Bench notes: a minibinder against a PIN domain-containing protein

A phenylalanine gives this site its character: a greasy aromatic ring on a helix, with positively charged lysines close by. It belongs to a PIN domain-containing protein, from a family whose best-known members are nucleases that cut RNA.

Target sequence: MRVFLDTNILLDCLLERGPLSKDSRLCFKSCVGKGIIMLMSDLSVANINYITRKDYNRAEFNAAILKLTEFVDIVEVGSSYILEALYLDWKDFEDSLQYLSAMQAQADCIVTRNIKDYEASALEVLTPHDFISKYL

Starting binder, a 73-residue minibinder: METLEELIEKFLAGFSGSDQFDFFMVFFVPLSEESVQRILAETSDPDARELIRLKSEGRLDELRAFAEEKLRQ

Predicted starting complex, target first:
């Protein structure tokens, strides 16, 4: 089983984001424990660097991401998917790129806290809570 | 002589992926003390818990000694 994690699920693991992060962290830990393949886009890594700049210095960020890749595979957002995302015309352009990356990487589903942002997805889209309930 | 990091990596390689993820969270993520304690409560292997606890408390000499003793067994 191949699970694509959107940027906010990764941030829930990498930052103290309050009680809503609990299910994201449990989802991640349980996937590691069951040998479920987790995926993230290369776009997410760049966004995480910017968002976490007050919490991690550069050496700490580099070390955390390098270690994280022992658990999560980074997948590419290719130039052809930029063009396709423009034609999809989703309300959130970045989410359309996440979706297309998940499709290219042959993900079985997308895990996100914002299901409505992915309502046009051809892939199953689940919150961390619902993913845990259904598959873990 | 092995660095502490090399010793810890060797020690952790024998644990489940789930315990290795708890190590990642405690060692690489800037967590509150409350969050570290919650992780320790959910870490299943007692040796993994002790390694993580010693690291989180900054007890690095004890951490090295613990890991060395366990690897000798």
């Amino acid at each position: 089983m191949r699970v694509f994690l959107d940027t906010n699920i990764l941030l829930d693991c990498l930052l103290e984001r309050g009680p809503l992060s609990k299910d994201s962290r449990l989802c991640f830990k349980s996937c590691v424990g069951k040998g479920i393949i987790m995926l993230m886009s290369d776009l997410s890594v760049a966004n995480i660097n910017y968002i976490t700049r007050k919490d991690y210095n550069r050496a700490e960020f580099n070390a955390a991401i390098l270690k994280l890749t022992e658990f999560v595979d980074i997948v590419e957002v290719g130039s052809s998917y930029i063009l396709e995302a423009l034609y999809l015309d989703w309300k959130d352009f970045e989410d359309s790129l996440q979706y297309l990356s998940a499709m290219q990487a042959q993900a079985d589903c997308i895990v996100t806290r914002n299901i409505k942002d992915y309502e046009a997805s051809a892939l199953e889209v689940l919150t961390p809570h619902d993913f845990i309930s259904k598959y873990l | 002589m092995e660095t502490l990091e090399e010793l810890i990596e060797k020690f952790l390689a024998g644990f489940s992926g789930s315990d290795q993820f708890d190590f990642f969270m405690v060692f690489f993520v800037p967590l509150s003390e409350e969050s570290v304690q919650r992780i320790l409560a959910e870490t299943s292997d007692p040796d993994a818990r002790e390694l993580i606890r010693l690291k989180s408390e900054g007890r690095l000499d004890e951490l090295r000694a613990f890991a060395e003793e366990k690897l000798r067994q």

That ring is the target's Phe71. Near it lie the target's Phe28, Leu68, Ala63 and Ala64, while Lys22, Arg25, Lys29 and Lys67 supply positive charge. A target loop adds Leu14 and the acidic Glu16. The binder meets this surface mainly through its second helix, the loop that follows and its third helix. All structures and outcomes here are computed; none is measured. Each variant is built from the parent, the best design so far.

The first variant is Asp22→Glu/Phe24→Leu/Val29→Gln/Ser35→Asp. In the parent, the binder's Asp22, on helix 2, forms a salt bridge with the target's Lys29. Phe24, on the same helix, packs against the target's Leu14, Ala64, Lys67, Leu68 and Phe71. Val29, in the loop, rests on Leu14, and Ser35, on helix 3, hydrogen-bonds to Glu16. Against the parent, the variant is predicted to be far worse. The model cannot place it with confidence, so no new contacts can be read. Asp35 probably repels the target's Glu16, but four mutations arrive together and none can be singled out. The parent stays.

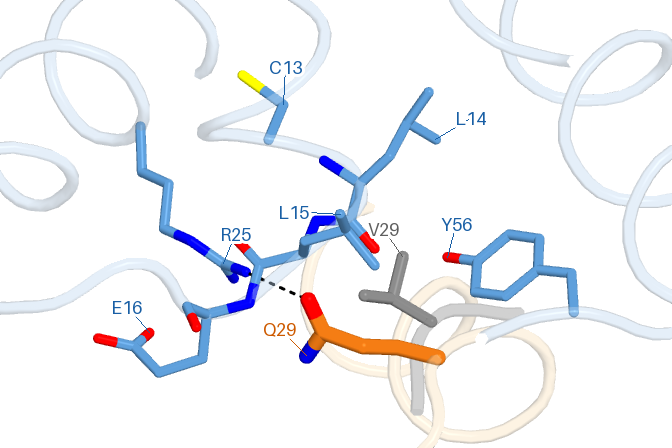
Close-up of Val29→Gln, with the old side chain gray, the new one orange and target residues including Leu14, Glu16 and Tyr56 blue. Each close-up shows one of several predicted models, with close polar atoms joined by dashes; the description keeps to bonds found in a majority of the models.

Next comes Ser18→Arg/Phe21→Tyr/Asp22→Gln/Phe24→Leu, all on the binder's helix 2. Ser18 and Asp22 both sit on the target's Lys29, Phe21 packs on Phe28, Lys29 and Phe71, and Phe24 covers the patch around Leu68. Put these four into the binder and its predicted affinity falls steeply. Again no reliable placement emerges. A likely contributor is charge: Arg18 adds a positive group near Lys29 just as Gln22 removes a negative one. The parent is unchanged.

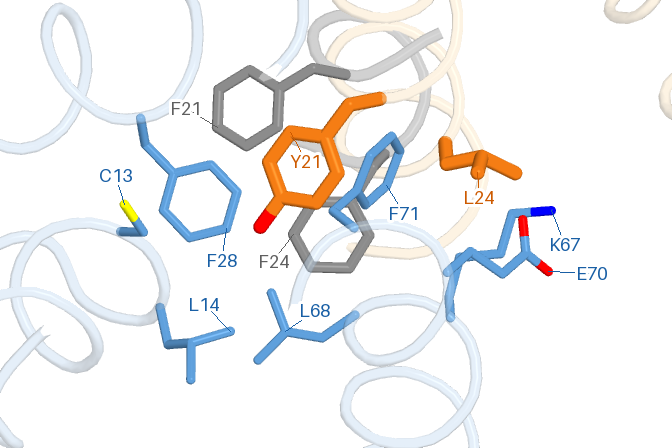
Close-up of Phe21→Tyr and Phe24→Leu, laid onto the parent's pose, with target residues including Phe28, Leu68 and Phe71.

Met25→Pro/Pro30→Lys is tried on the same parent. The binder's Met25, on helix 2, packs on the target's Cys13 and Arg25; Pro30, in the loop, packs on Tyr56. The pair is predicted to compromise affinity severely. The complex has no trustworthy arrangement to inspect. Proline is a poor fit within a helix, so Pro25 may disturb the segment carrying most of the contacts, though Lys30 is not cleared. The parent remains in place.

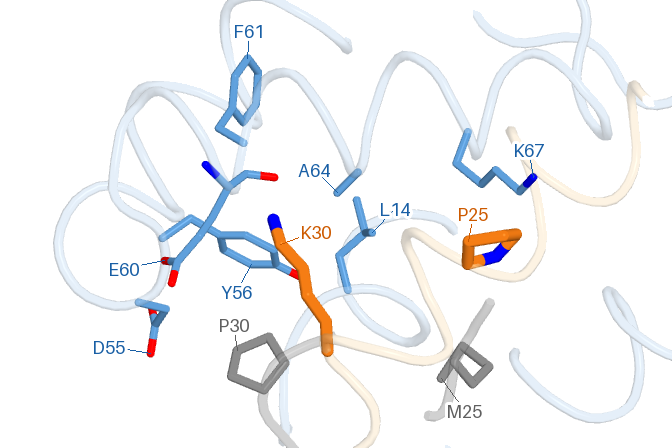
Close-up of Pro30→Lys and Met25→Pro, laid onto the parent's pose, with target residues including Leu14, Asp55 and Tyr56.

The following variant is Gln20→Val/Phe21→Gln. Both side chains belong to the binder's helix 2: Gln20 packs on the target's Phe71, and Phe21 touches Phe28, Lys29 and Phe71. With this pair, binding is modelled as far weaker than for the parent. The interface is left unresolved. Gln21 is polar and has no aromatic ring to offer the target's two phenylalanines, which may matter most, but Val20 changes alongside it. The parent carries on.

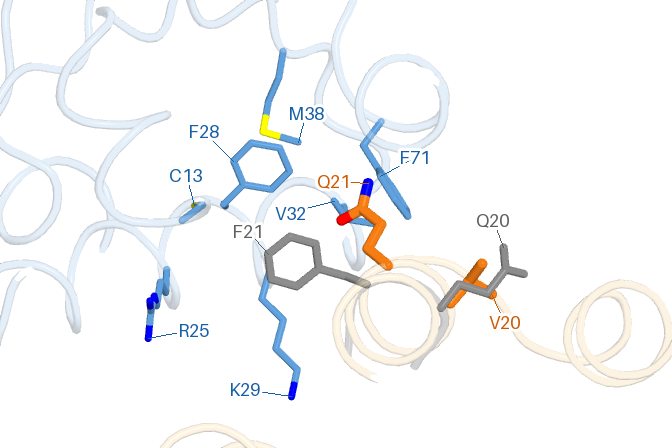
Close-up of Phe21→Gln and Gln20→Val, laid onto the parent's pose, with target residues including Phe28, Lys29 and Phe71.

Phe21→Tyr/Phe24→Met/Phe28→Met/Glu42→Tyr alters three aromatic positions on the binder's helix 2 and one residue on helix 3. Phe21 and Phe24 share the target's Phe71, while the binder's Phe28 packs on Ala63, Ala64 and Lys67. Glu42 hydrogen-bonds to Lys29 through its backbone. The variant's predicted grip on the target loosens greatly. Its docking is too uncertain to give new contacts. Two aromatic rings are gone, a plausible cost on so greasy a surface. The parent holds its place.

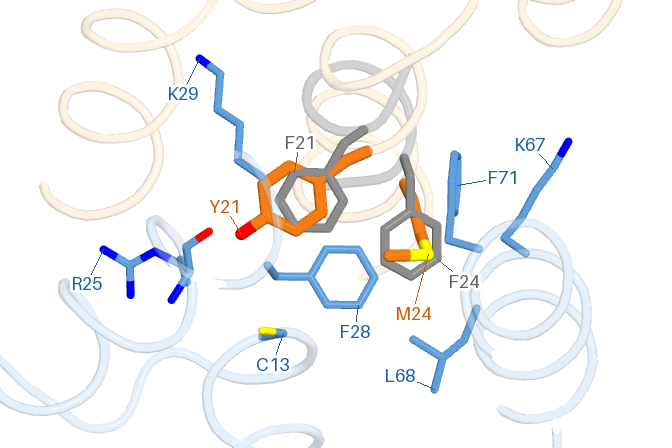
Close-up of Phe21→Tyr and Phe24→Met, with target residues including Phe28, Lys67, Leu68 and Phe71.

Phe21→Arg/Ser32→Asp pairs the same helix 2 position with a loop residue. The binder's Phe21 packs on the target's Phe28, Lys29 and Phe71; Ser32 hydrogen-bonds to Glu16 through its backbone. Compared with the parent, the variant is predicted to be far worse, and the model settles on no clear pose. Both mutations probably set like charges together, Arg21 near Lys29 and Asp32 near Glu16. The parent is kept.

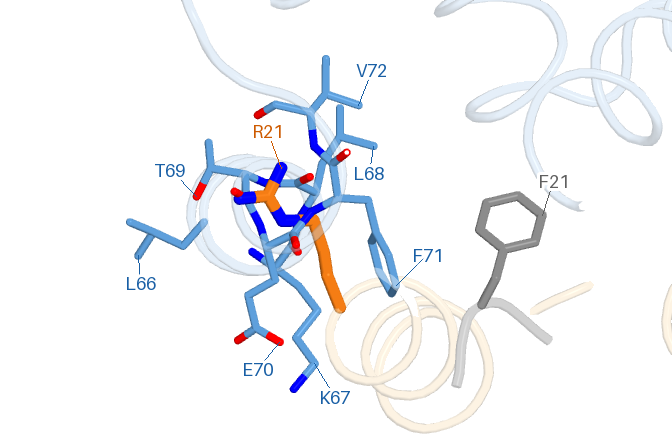
Close-up of Phe21→Arg, laid onto the parent's pose, with target residues including Lys67, Leu68 and Phe71.

Ser18→Ile/Phe28→Tyr/Leu31→Phe/Ser32→His spans helix 2 and the loop. In the parent, the binder's Ser18 rests on the target's Lys29, Phe28 on Ala63, Ala64 and Lys67, and Leu31 on Glu16, while Ser32 gives Glu16 a backbone hydrogen bond. When these mutations go in, computed affinity drops sharply. This time the pose is readable: Ile18 only grazes Lys29, Tyr28 keeps Ala63 and Lys67 but not Ala64, and Phe31 still meets Glu16. His32 has no lasting contact, and Glu42 loses its backbone hydrogen bond to Lys29. Losing two hydrogen bonds may explain part of the fall. The parent stays.

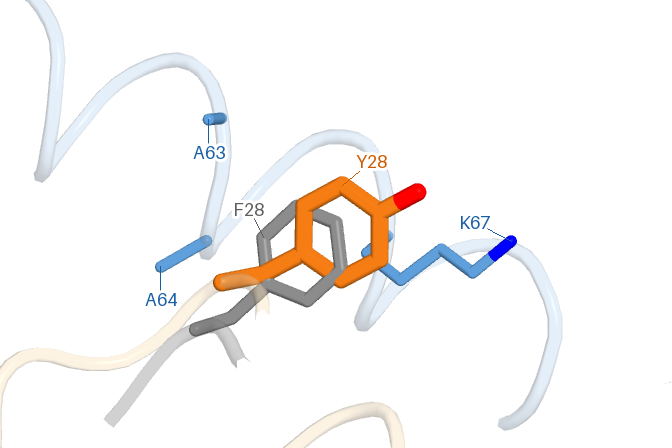
Close-up of Phe28→Tyr, with the target's Ala63, Ala64 and Lys67.

Glu9→Asp/Phe28→Tyr/Asp45→Ser/Ser56→Ala reaches more widely. The binder's Glu9, on helix 1, makes only slight contact with the target's Lys67, and Phe28 packs on Ala63, Ala64 and Lys67. Asp45, in a loop, and Ser56, on helix 4, have no steady target contact. The set is predicted to boost affinity. Asp9 now forms a salt bridge with Lys67, and Tyr28 keeps all three of its predecessor's contacts. The new charge pair is a reasonable source of the gain, though no variant isolates it. This design becomes the parent.

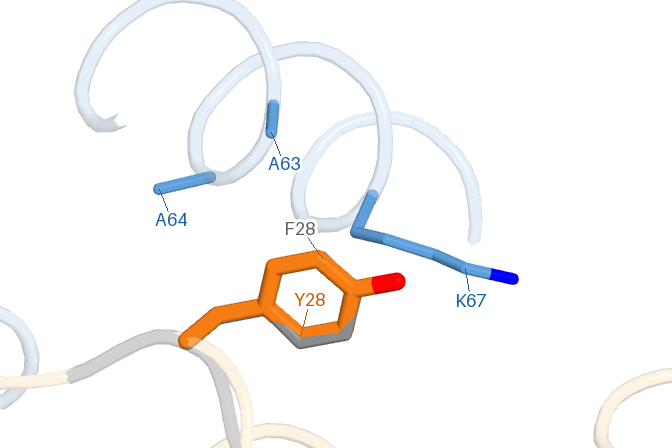
Close-up of Phe28→Tyr, with the target's Ala63, Ala64 and Lys67.

On the new parent, the mutations are Asp22→Leu/Leu31→Thr. The binder's Asp22 packs on the target's Lys29 and forms a salt bridge with it; Leu31 lightly meets Glu16 and Arg25. With this pair, predicted binding comes out weaker than for the parent. Leu22 still packs on Lys29 but cannot pair with its charge, and Thr31 keeps only a light touch on Glu16. Glu42 gains a salt bridge with Lys29, which apparently does not make up the difference. The parent is retained.

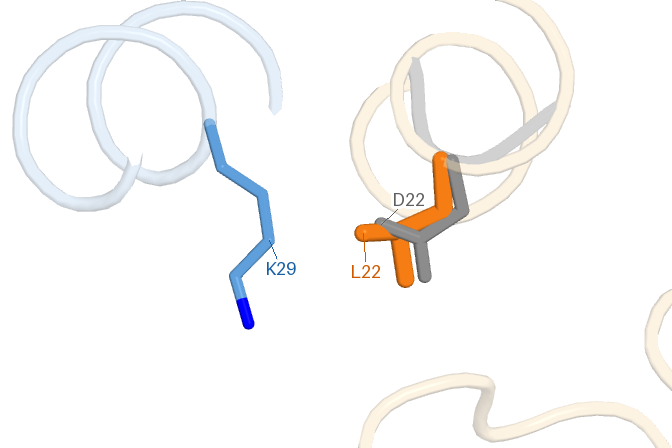
Close-up of Asp22→Leu, with the target's Lys29.

Gln20→Arg/Phe27→Arg returns to the binder's helix 2. Gln20 packs on the target's Phe71, whereas Phe27 has no steady partner there. The variant's modelled grip on the target tightens. Arg20 still packs on Phe71, and Arg27 makes no steady contact. Elsewhere, the binder's Phe21 now packs on Phe71 and Leu31 on Glu16. These added contacts fit the gain, but how the two arginines bring them about is unclear. This variant becomes the parent.

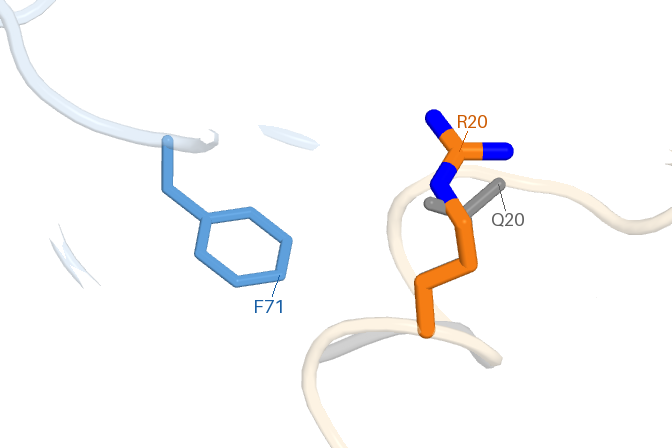
Close-up of Gln20→Arg, with the target's Phe71.

Ser18→Glu/Arg38→Glu brings two acids. In the parent, the binder's Ser18 packs on the target's Lys29 and its side chain hydrogen-bonds to that residue's backbone. Arg38, on helix 3, lies near the like-charged Lys22. Measured against the parent, the variant is predicted to be about equivalent. Glu18 packs on Lys29 and Gly33, while Glu38 forms salt bridges with Lys22 and Arg25. Ile39 and Glu42 also gain contact with Arg25, but Pro30 leaves Tyr56. The new charge pairs may be offset by the lost contacts. The parent is not replaced.

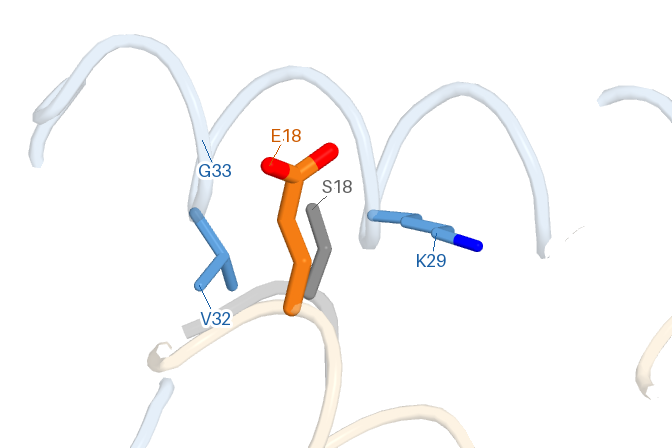
Close-up of Ser18→Glu, with the target's Lys29, Val32 and Gly33.

Asp9→Gln/Phe21→Asp/Tyr28→Glu/Pro30→Phe touches four contact residues. The binder's Asp9 bridges to the target's Lys67, Phe21 packs on Phe28, Lys29 and Phe71, Tyr28 lies on Ala63, Ala64 and Lys67, and Pro30 meets Tyr56. Introduce all four and predicted affinity falls a long way. No dependable geometry comes back. Asp21 and Glu28 replace aromatic rings with small or charged groups beside greasy residues, a likely but unisolated problem. The parent stands.

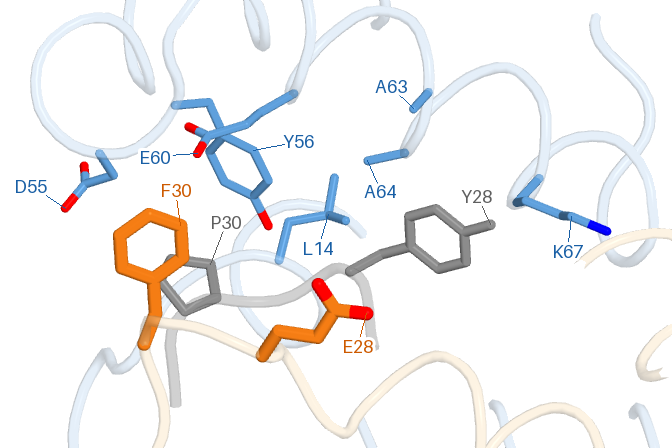
Close-up of Pro30→Phe and Tyr28→Glu, laid onto the parent's pose, with target residues including Tyr56, Ala63, Ala64 and Lys67.

Gly17→Asp/Leu31→Phe combines the binder's helix 2 and loop. Gly17 lies lightly against the target's Val32 and Phe71, and Leu31 packs on Glu16. The two mutations are expected to compromise affinity heavily. Asp17 keeps the same light contacts, Phe31 reaches both Glu16 and Arg25, and Val29 gains Leu15. Against that, Pro30 loses Tyr56, and the binder's Arg27 comes near the like-charged Lys67. These changes seem too modest to account for so large a drop. The parent continues.

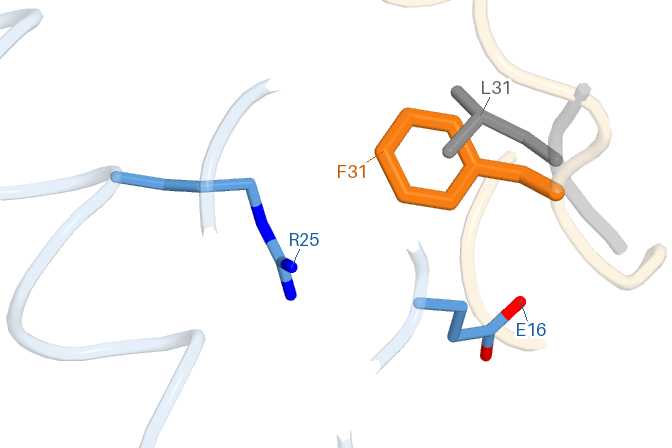
Close-up of Leu31→Phe, with the target's Glu16 and Arg25.

Phe21→Tyr/Val29→Thr/Leu31→Phe/Ser32→Phe concentrates on the binder's loop. Phe21 packs on the target's Phe28, Lys29 and Phe71, Val29 on Leu14, and Leu31 on Glu16. Ser32 hydrogen-bonds to Glu16 through both backbone and side chain. With all four, binding is predicted to be much weaker than for the parent. The contacts cannot be resolved. Phe32 has no polar side-chain group to hydrogen-bond to Glu16, one probable loss among several. The parent is unaltered.

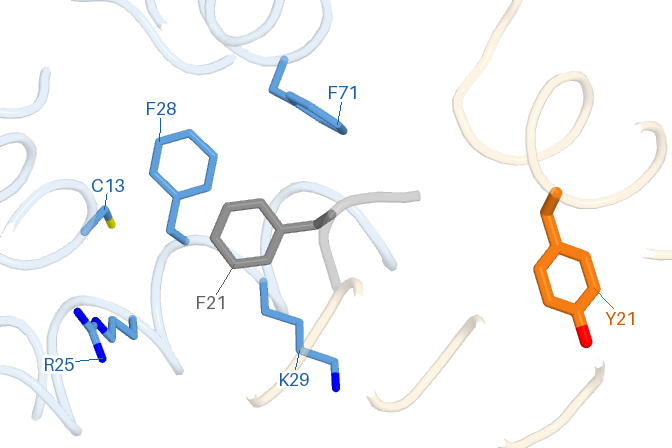
Close-up of Phe21→Tyr, laid onto the parent's pose, with target residues including Phe28, Lys29 and Phe71.

Phe21→Tyr/Leu31→Phe is a smaller set. The binder's Phe21 packs on the target's Phe28, Lys29 and Phe71, and Leu31 on Glu16. The variant's computed grip loosens greatly. Yet Tyr21 keeps all three contacts, and Phe31 adds Arg25 to Glu16; the only listed loss is Met25's contact with Cys13. The contacts therefore leave most of the fall unexplained. The parent stays put.

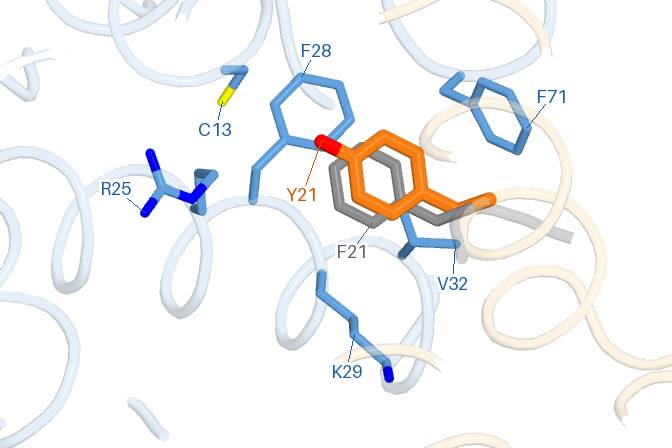
Close-up of Phe21→Tyr, with target residues including Phe28, Lys29, Val32 and Phe71.

Phe21→Ile/Leu31→Phe changes the same two binder positions, with the same parent contacts: Phe21 on the target's Phe28, Lys29 and Phe71, Leu31 on Glu16. Relative to the parent, the variant is predicted to be far worse. Ile21 retains its three partners and adds Val32, Phe31 again spans Glu16 and Arg25, and Glu42 gains a salt bridge with Lys29. However, Phe24 loses Phe71. Isoleucine's lack of an aromatic ring may hurt, but the contact list alone does not explain the size of the drop. The parent is kept.

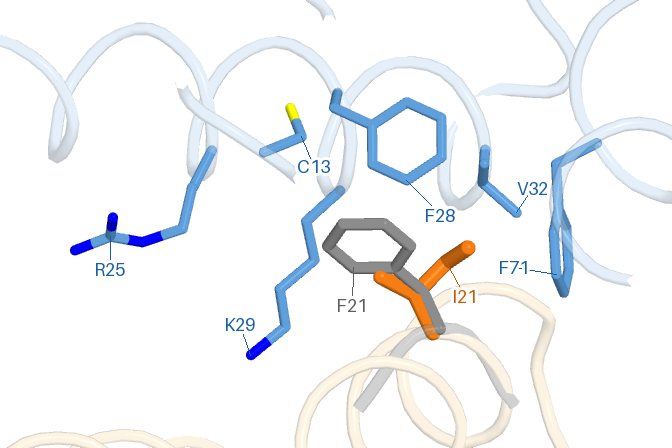
Close-up of Phe21→Ile, with target residues including Phe28, Lys29, Val32 and Phe71.

Arg20→Leu/Tyr28→Trp/Leu31→Glu/Arg38→Ser is next. The binder's Arg20 packs on the target's Phe71, Tyr28 on Ala63, Ala64 and Lys67, and Leu31 on Glu16, while Arg38 lies near Lys22. Adding these mutations sends predicted affinity down sharply. The model offers no pose worth interpreting. Glu31 likely repels the target's Glu16, though its three companions may contribute. The parent remains.

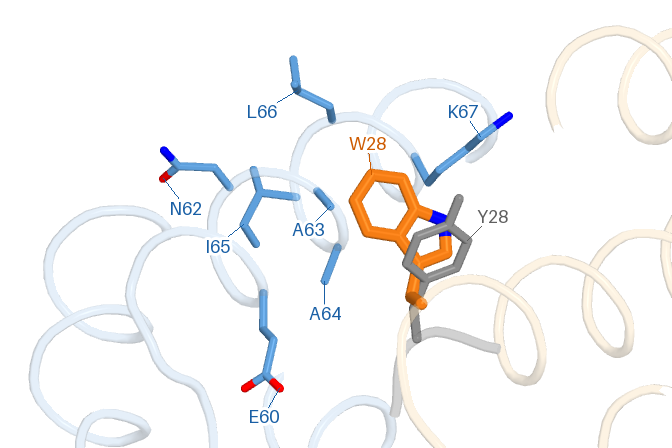
Close-up of Tyr28→Trp, laid onto the parent's pose, with target residues including Ala63, Ala64 and Lys67.

Tyr28→Val/Leu31→Lys again pairs helix 2 with the loop. The binder's Tyr28 packs on the target's Ala63, Ala64 and Lys67, and Leu31 on Glu16. Together the mutations are predicted to compromise affinity badly. The pose shifts, Val28 keeps only Ala64, and Lys31 finds no steady contact, even with an acid nearby. Valine is smaller than tyrosine, which probably accounts for some of the lost contact. The parent is not displaced.

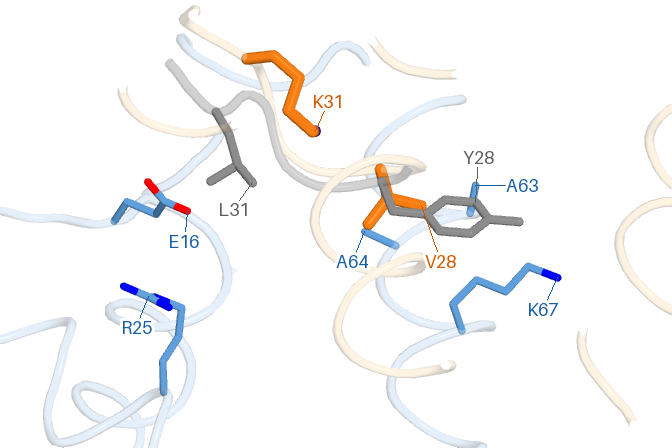
Close-up of Tyr28→Val and Leu31→Lys, with target residues including Glu16, Ala63, Ala64 and Lys67.

The best design overall is thus the parent set by Gln20→Arg/Phe27→Arg, which also carries Glu9→Asp/Phe28→Tyr/Asp45→Ser/Ser56→Ala. It is predicted to bind far better than the starting binder.

Final binder: METLEELIDKFLAGFSGSDRFDFFMVRYVPLSEESVQRILAETSSPDARELIRLKAEGRLDELRAFAEEKLRQ

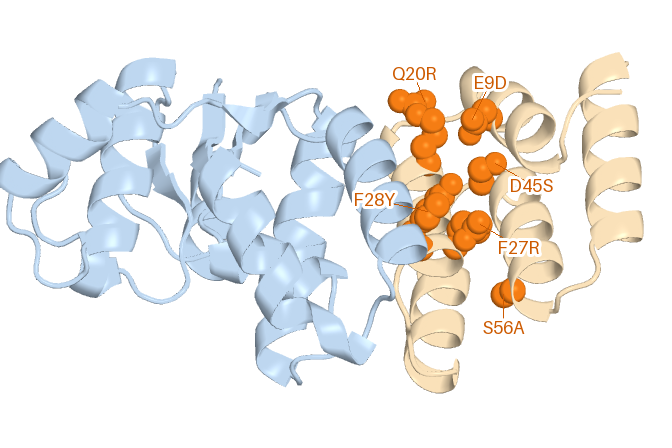
The whole final complex, target pale blue and binder pale orange, with side chains that differ from the start shown as orange spheres.

For this target, the predictions favor an aromatic core on the binder's helix 2. Phe21 and Phe24 meet the target's Phe71, and every variant that replaces either one falls far, though always with other mutations present. Position 28 favors a large aromatic that covers Ala63, Ala64 and Lys67. Tyrosine is in the best design but also in one poor combination, while tryptophan, methionine, valine and glutamate appear only in losing sets.

Around that core, acids suit the target's lysines: Asp9 for Lys67 and Asp22 for Lys29. Position 18 accepts serine or, alongside Glu38, glutamate; arginine and isoleucine there appear only in losing sets. Arg20 packs on Phe71 in the best design, whereas valine and leucine at that position come with losses.

In the loop, Leu31 looks best left alone, since every variant that changes it is predicted to be worse, although never in isolation. Ser32 and Ser35 supply hydrogen bonds to Glu16. What to avoid, with the same caution about combined mutations, is acidic side chains near Glu16, added positive charge near Lys29, proline within helix 2, and polar or charged replacements for the aromatic core.